The surface this nanobody covered was a small patch of helix and loop on a winged helix-turn-helix DNA-binding protein from Bacteroidales, where leucine and isoleucine side chains lay among charged and polar ones. Every structure and outcome here came from computation, with nothing measured at the bench. Numbering runs sequentially along each chain rather than following an antibody scheme.

Target: MNYNANVGNDVGNDMNDREMQLINLIRKEPKITAKDIANILNLSKRQCERIIADLKNKGMLSRRGTNRTGYWKVEDL

Starting nanobody: QVQLQESGGGLVQAGGSLRLTCALSERAASMKLLGWFRQPPGKEREFVASLSTRFGVTHYTDSVKGRFTISRDNAENTLYLQMNSLKTEDTAVYYCAAADSYDMTSVEAMDYWGQGTQVTVSS

The two are predicted to dock like this:
Amino acid sequence: MNYNANVGNDVGNDMNDREMQLINLIRKEPKITAKDIANILNLSKRQCERIIADLKNKGMLSRRGTNRTGYWKVEDL
Amino acid sequence: QVQLQESGGGLVQAGGSLRLTCALSERAASMKLLGWFRQPPGKEREFVASLSTRFGVTHYTDSVKGRFTISRDNAENTLYLQMNSLKTEDTAVYYCAAADSYDMTSVEAMDYWGQGTQVTVSS
């Protein structure tokens, strides 16, 4: 895997490469599903769920809306 | 209409390089996933490289990492596979493919295929 994240000088220090890749997908498509994230990044369901949980615990990501109309919100500057 | 056509295959000595080209119709170029697959002699078609069109994320099978590069030219609707440091085990018919899904590495997930181009690597 040779994905080079464009590391921000300020915020990216607390995220690993996989977390940054996931955040970048969400910024481009806030309604992206966890299934599509896992497929695009070639991650197992469990790996993807762990990354999402970690970002939520860090306060960097939240799930908004209802179960049917939900989307992701990236909590950064 | 979705159409894909490979070119650039041929005979090359081990250690050499080759660049495959896939001409894409407008509809093929706009699909979610573009990829290269190959079928070695007597074996099943297998994943080589793929690229998500919206996100620019790429994947490679382990045996080609560092040697092959997938890229595209949006202005020309063309997908490329640059193959460097070729080995005899890279000998195969190479196919470009497109899908309206994000299953980046699955043969079964591809919706459309080209006709294939032969790459033969001699020792």
């Amino acid at each position: 895997m040779n994905y080079n994240a464009n590391v921000g000088n300020d915020v990216g220090n607390d995220m690993n490469d996989r977390e940054m890749q996931l955040i970048n997908l969400i910024r481009k498509e806030p309604k992206i599903t966890a299934k599509d994230i896992a497929n695009i990044l070639n991650l197992s369901k469990r790996q993807c769920e762990r990354i999402i949980a970690d970002l939520k615990n860090k306060g960097m990501l939240s799930r908004r809306g209802t179960n049917r109309t939900g989307y992701w919100k990236v909590e950064d500057l | 209409q979705v159409q894909l056509q490979e070119s650039g295959g041929g005979l090359v000595q081990a250690g050499g390089s080759l660049r495959l080209t896939c001409a894409l119709s407008e509809r093929a170029a706009s699909m979610k996933l573009l990829g290269w697959f190959r079928q070695p002699p007597g074996k099943e078609r297998e994943f080589v490289a793929s690229l998500s069109t919206r996100f620019g994320v790429t994947h490679y099978t382990d045996s080609v990492k560092g040697r092959f590069t997938i890229s595209r030219d949006n202005a020309e609707n063309t997908l490329y596979l640059q193959m460097n440091s070729l080995k005899t085990e890279d000998t195969a018919v190479y196919y470009c493919a497109a899908a309206d899904s994000y299953d980046m590495t699955s043969v079964e997930a591809m919706d459309y295929w080209g006709q294939g181009t032969q790459v033969t690597v001699s020792s």

At the outset, the binder's CDR2 supplied most of the contacts. F55 rested against the target's L25, K28, E29, I32 and I40, with R54 reaching toward K28 and E29 beside it. V57 touched the target's I40, while H59 hydrogen-bonded to the I40 backbone and leaned on L41 and N42. From CDR3, Y102 and M104 also converged on I40. Each candidate carried one or more substitutions in the binder and was compared with the incumbent, the best design up to that point.

The first candidate, V57I, came out about even with the starting design in predicted affinity. Isoleucine met the target's I40 just as valine had, and its extra carbon apparently added nothing useful. Valine stayed.

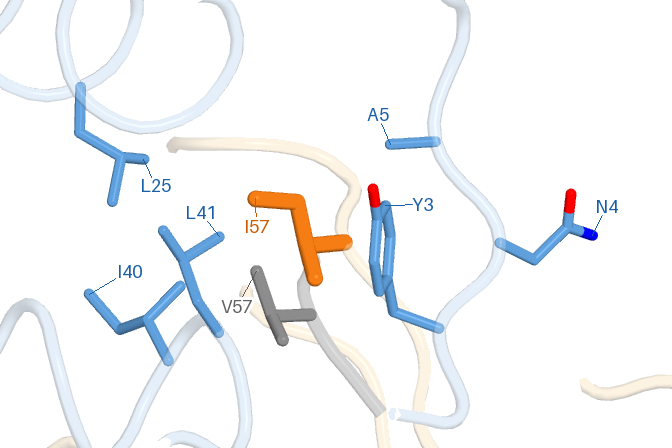
V57I near the target's L25, I40 and L41, with the old side chain in gray, the new one in orange and target residues in blue. In every panel, a dashed line is a polar contact in that particular model; the description keeps to bonds found in a majority of the models.

The F55R candidate, modelled with the target, was seemingly a weaker binder. Phenylalanine had covered a largely nonpolar patch, and with arginine there the complex had no reliable placement. A flexible, charged side chain was probably a poor replacement for the ring, even with the target's acidic E29 nearby.

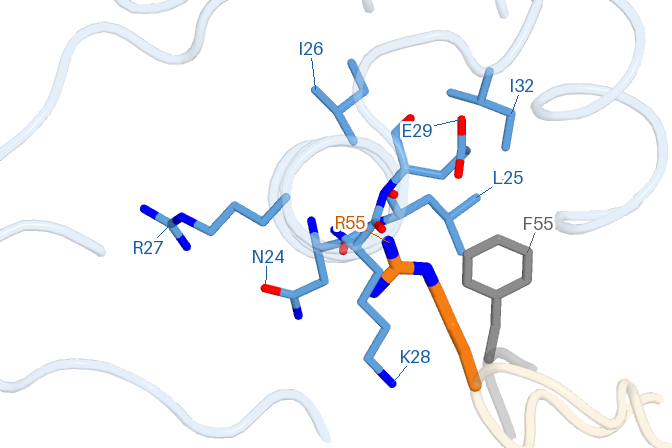
F55R, laid onto the earlier design's pose, beside the target's L25, K28, E29 and I32.

With Y102N, the target was expected to be held more weakly. The CDR3 tyrosine had lain against the target's D36 and I40, whereas the asparagine version could not be positioned with confidence. The smaller amide likely lacked the reach and broad face needed to cover that stretch of helix.

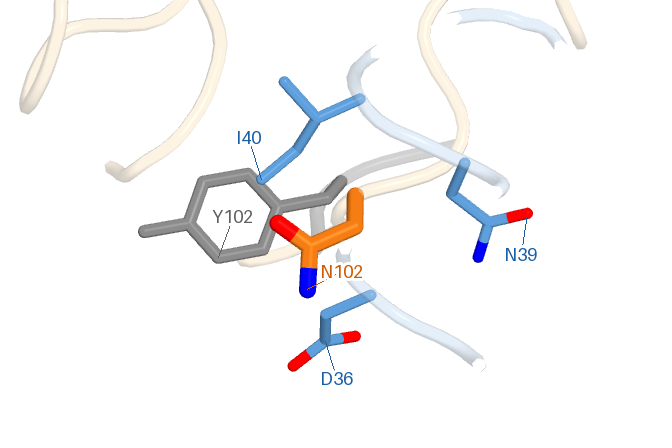
Y102N, overlaid on the earlier pose, with the target's D36, N39 and I40.

R54H was predicted to leave the binder sticking much as before. Arginine had formed a salt bridge with the target's E29 and a hydrogen bond to the K28 backbone; histidine kept only a backbone hydrogen bond to K28. The salt bridge thus seemed to be worth little, as often happens when water competes for both charges. The incumbent remained.

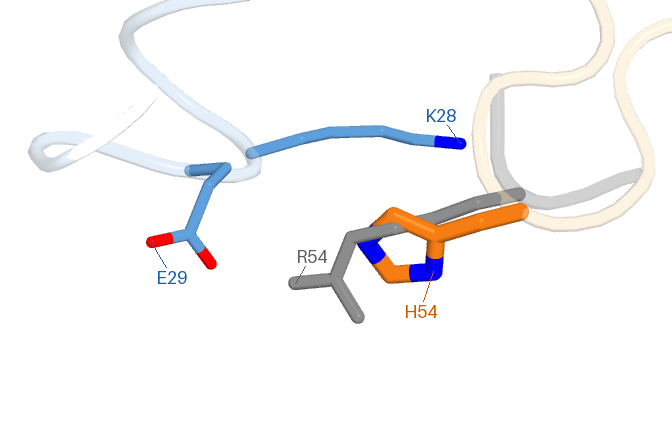
R54H next to the target's K28 and E29.

In the models, a candidate combining F55Y, V57A and Y102R bound less favorably than the incumbent. All three original residues had touched the target's I40, and no dependable pose emerged without them. Disturbing the cover over that isoleucine was a plausible cause, though no single substitution could be blamed.

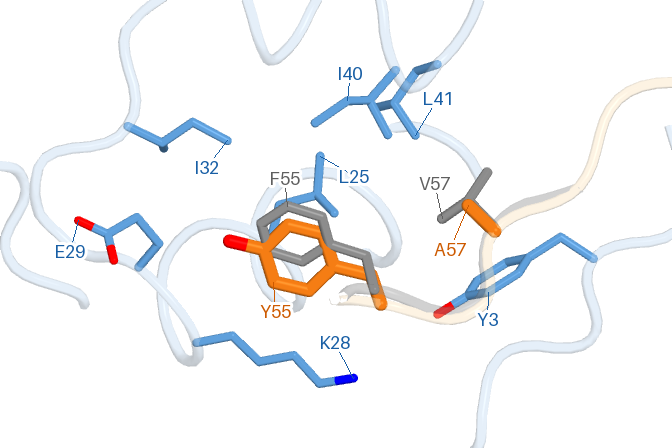
F55Y and V57A, placed on the earlier pose, near the target's L25, K28, E29, I32, I40 and L41.

The computed affinity of R54F came out ahead of the incumbent's. Arginine's polar contacts gave way to a phenyl ring lying against the target's K28. Lysine is charged only at its tip, and its hydrocarbon stem may have suited a nonpolar neighbor better than another positive side chain. This candidate became the incumbent.

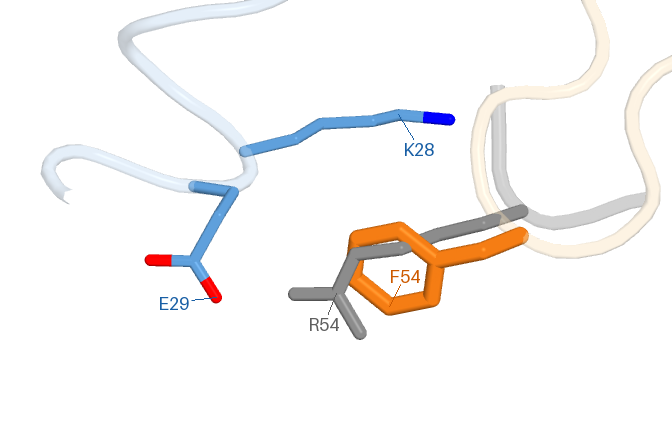
R54F alongside the target's K28 and E29.

Modelled together, S52A in CDR2 and D103S and T105L in CDR3 seemingly made a stronger binder. Positions 52 and 103 only grazed the target's I40 and N39, respectively, both before and after, but leucine at 105 settled against N42, which threonine had hardly reached. The binder's Y102 also gained a backbone hydrogen bond to N39, while M104 lost its contact with I40. The credit could not be divided, and all three substitutions were carried forward.

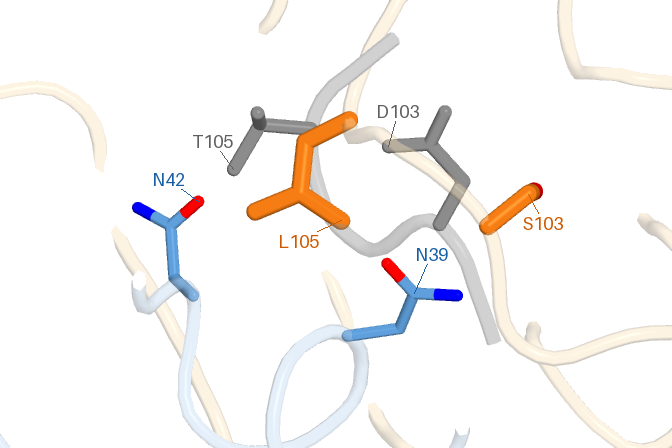
T105L and D103S near the target's N39 and N42, with the old binder laid onto the new pose.

With L33V, in CDR1, the target was predicted to be held more tightly. Neither leucine nor valine made lasting contact with it, so direct contacts did not explain the gain. Elsewhere, the binder's M104 returned to the target's I40 and the Y102 hydrogen bond to N39 disappeared, perhaps reflecting a subtle resettling of CDR3. The valine joined the incumbent.

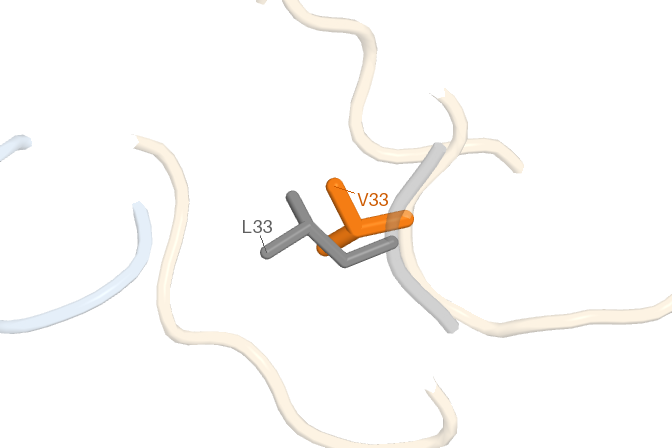
L33V, with no target residue close enough to be drawn.

The trio F54L, V57S and L105Y was expected to make the binder stick far less tightly. The original side chains had rested on the target's K28, I40 and N42, respectively, and the altered binder found no convincing pose. Any of the changes, including a polar serine beside the greasy I40, might have contributed.

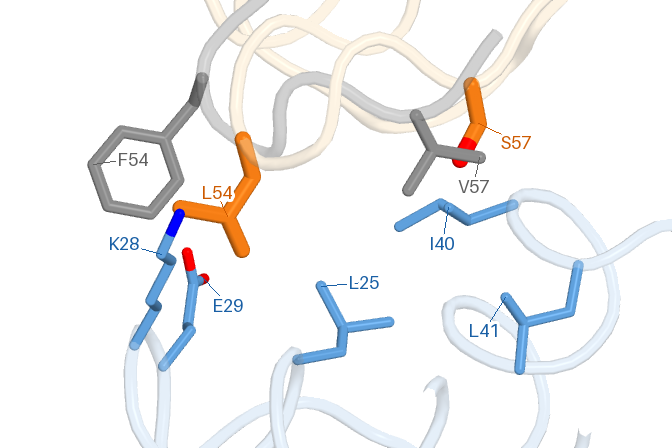
F54L and V57S near the target's L25, K28, E29, I40 and L41.

F54E bound less favorably than the incumbent in the calculations. In the incumbent, F54 both leaned on the target's K28 and made a backbone hydrogen bond to it. Glutamate kept neither contact and brought a negative charge close to E29, so repulsion probably compounded the loss.

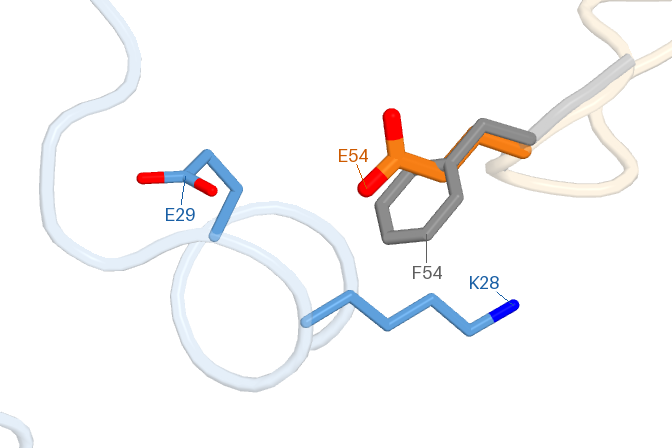
F54E beside the target's K28 and E29.

Set against the incumbent, the candidate with F54D, H59S and Y102P fell far behind in predicted affinity. It gave up the ring on the target's K28, the histidine that bonded to the I40 backbone, and the tyrosine over D36 and I40. With no trustworthy pose and so much altered, the individual costs remained unknown.

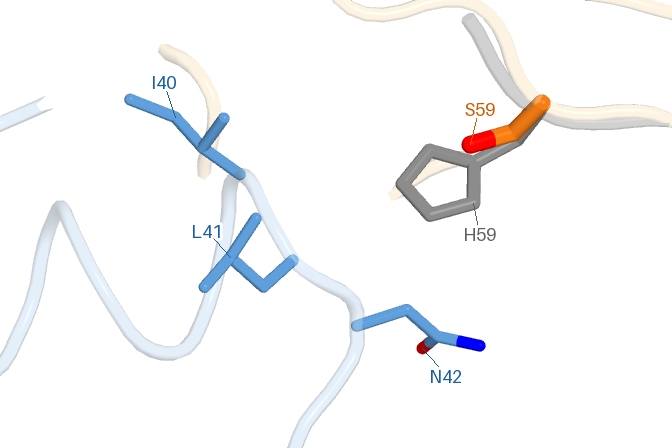
H59S, superimposed on the earlier pose, with the target's I40, L41 and N42.

L105I, once modelled, seemed no different as a binder. Isoleucine merely brushed the target's N42, where leucine had sat snugly, suggesting that close packing there mattered little by itself. Leucine was retained.

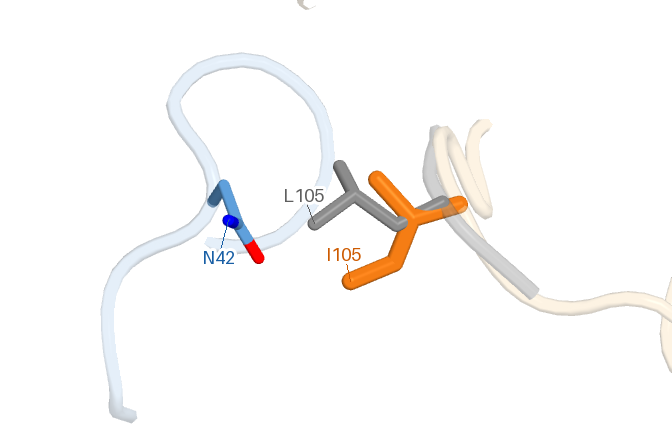
L105I next to the target's N42.

With F54N, a weaker hold on the target was predicted. Asparagine scarcely reached the target's K28, and the backbone hydrogen bond was gone. Since this side chain was neutral, the result suggested that losing the ring was costly even without charge repulsion.

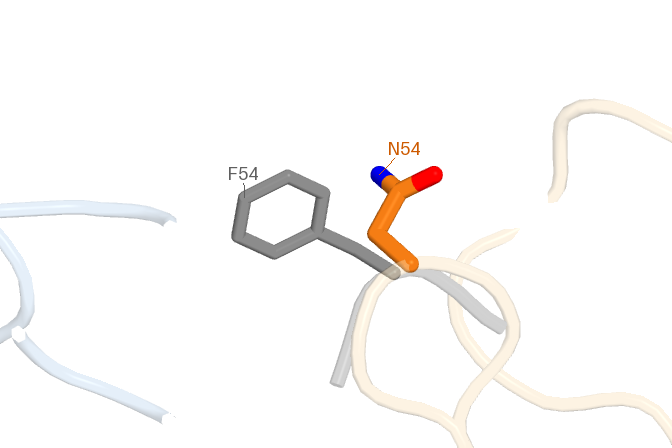
F54N, with the old binder laid onto the new pose and no target residue near enough to be drawn.

F55D was computed to make the binder stick much less tightly. The ring's contacts with the target's L25, K28, E29, I32 and I40 gave way to an uncertain pose. Charges of both signs had now fared poorly here, consistent with a site that wanted nonpolar bulk.

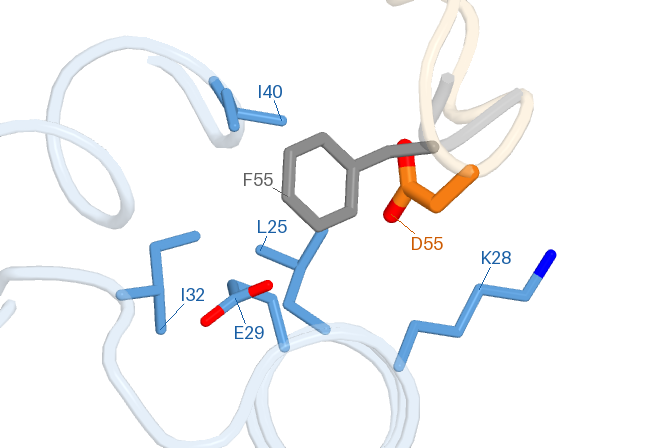
F55D among the target's L25, K28, E29, I32 and I40.

In the modelled complex, the combination of F54A, F55Y and M104S bound far less favorably than the incumbent. Tyrosine preserved most of the packing at 55 and hydrogen-bonded to the target's E29, and the binder's Y102 regained its backbone bond to N39. However, alanine kept only the backbone bond to K28, and serine lost methionine's contact with I40. The new hydrogen bonds apparently could not repay the lost packing, though tyrosine's own effect was unresolved.

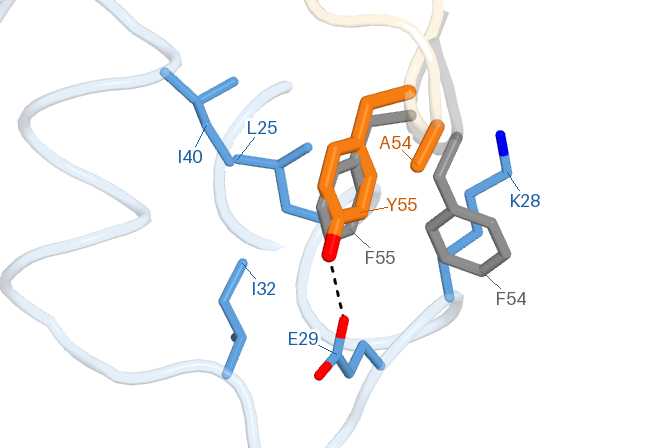
F55Y and F54A with the target's L25, K28, E29, I32 and I40.

The predicted affinity of the F54L, S103R and L105T candidate came out far behind. Leucine only skimmed the target's K28, arginine made a glancing contact with N39 where serine had no steady one, and threonine fell away from N42. Thinner contact at K28 fitted the earlier results, but could not be separated from the CDR3 changes.

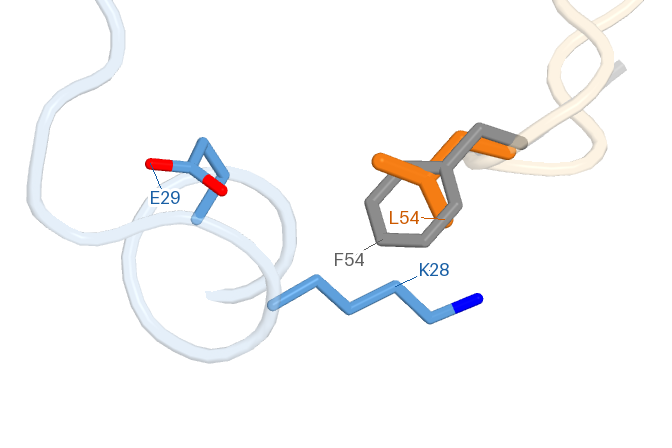
F54L near the target's K28 and E29.

The best design overall therefore carried L33V, S52A, R54F, D103S and T105L. It was predicted to bind far better than the starting nanobody, with a confidently modelled interface.

Final nanobody: QVQLQESGGGLVQAGGSLRLTCALSERAASMKVLGWFRQPPGKEREFVASLATFFGVTHYTDSVKGRFTISRDNAENTLYLQMNSLKTEDTAVYYCAAADSYSMLSVEAMDYWGQGTQVTVSS

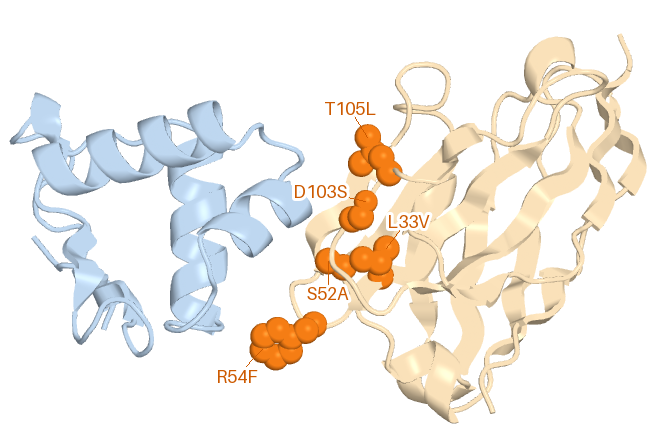
The whole final complex, with the target in pale blue, the binder in pale orange and side chains that differ from the start as orange spheres.

For this target, the predictions favored broad, mostly nonpolar cover. In the binder, that meant phenylalanine at 55 over the target's L25, I32 and I40, and another at 54 against K28. Around I40 they favored valine or isoleucine at 57 and tyrosine at 102; H59 and M104 belonged to the same interface but were never changed alone. Leucine and isoleucine served about equally at 105, and valine was preferred at 33, away from the contact surface. The things to avoid were charge at 55, acidic or small polar side chains at 54, a small polar residue at 102, and giving up packing in exchange for a salt bridge or extra hydrogen bonds.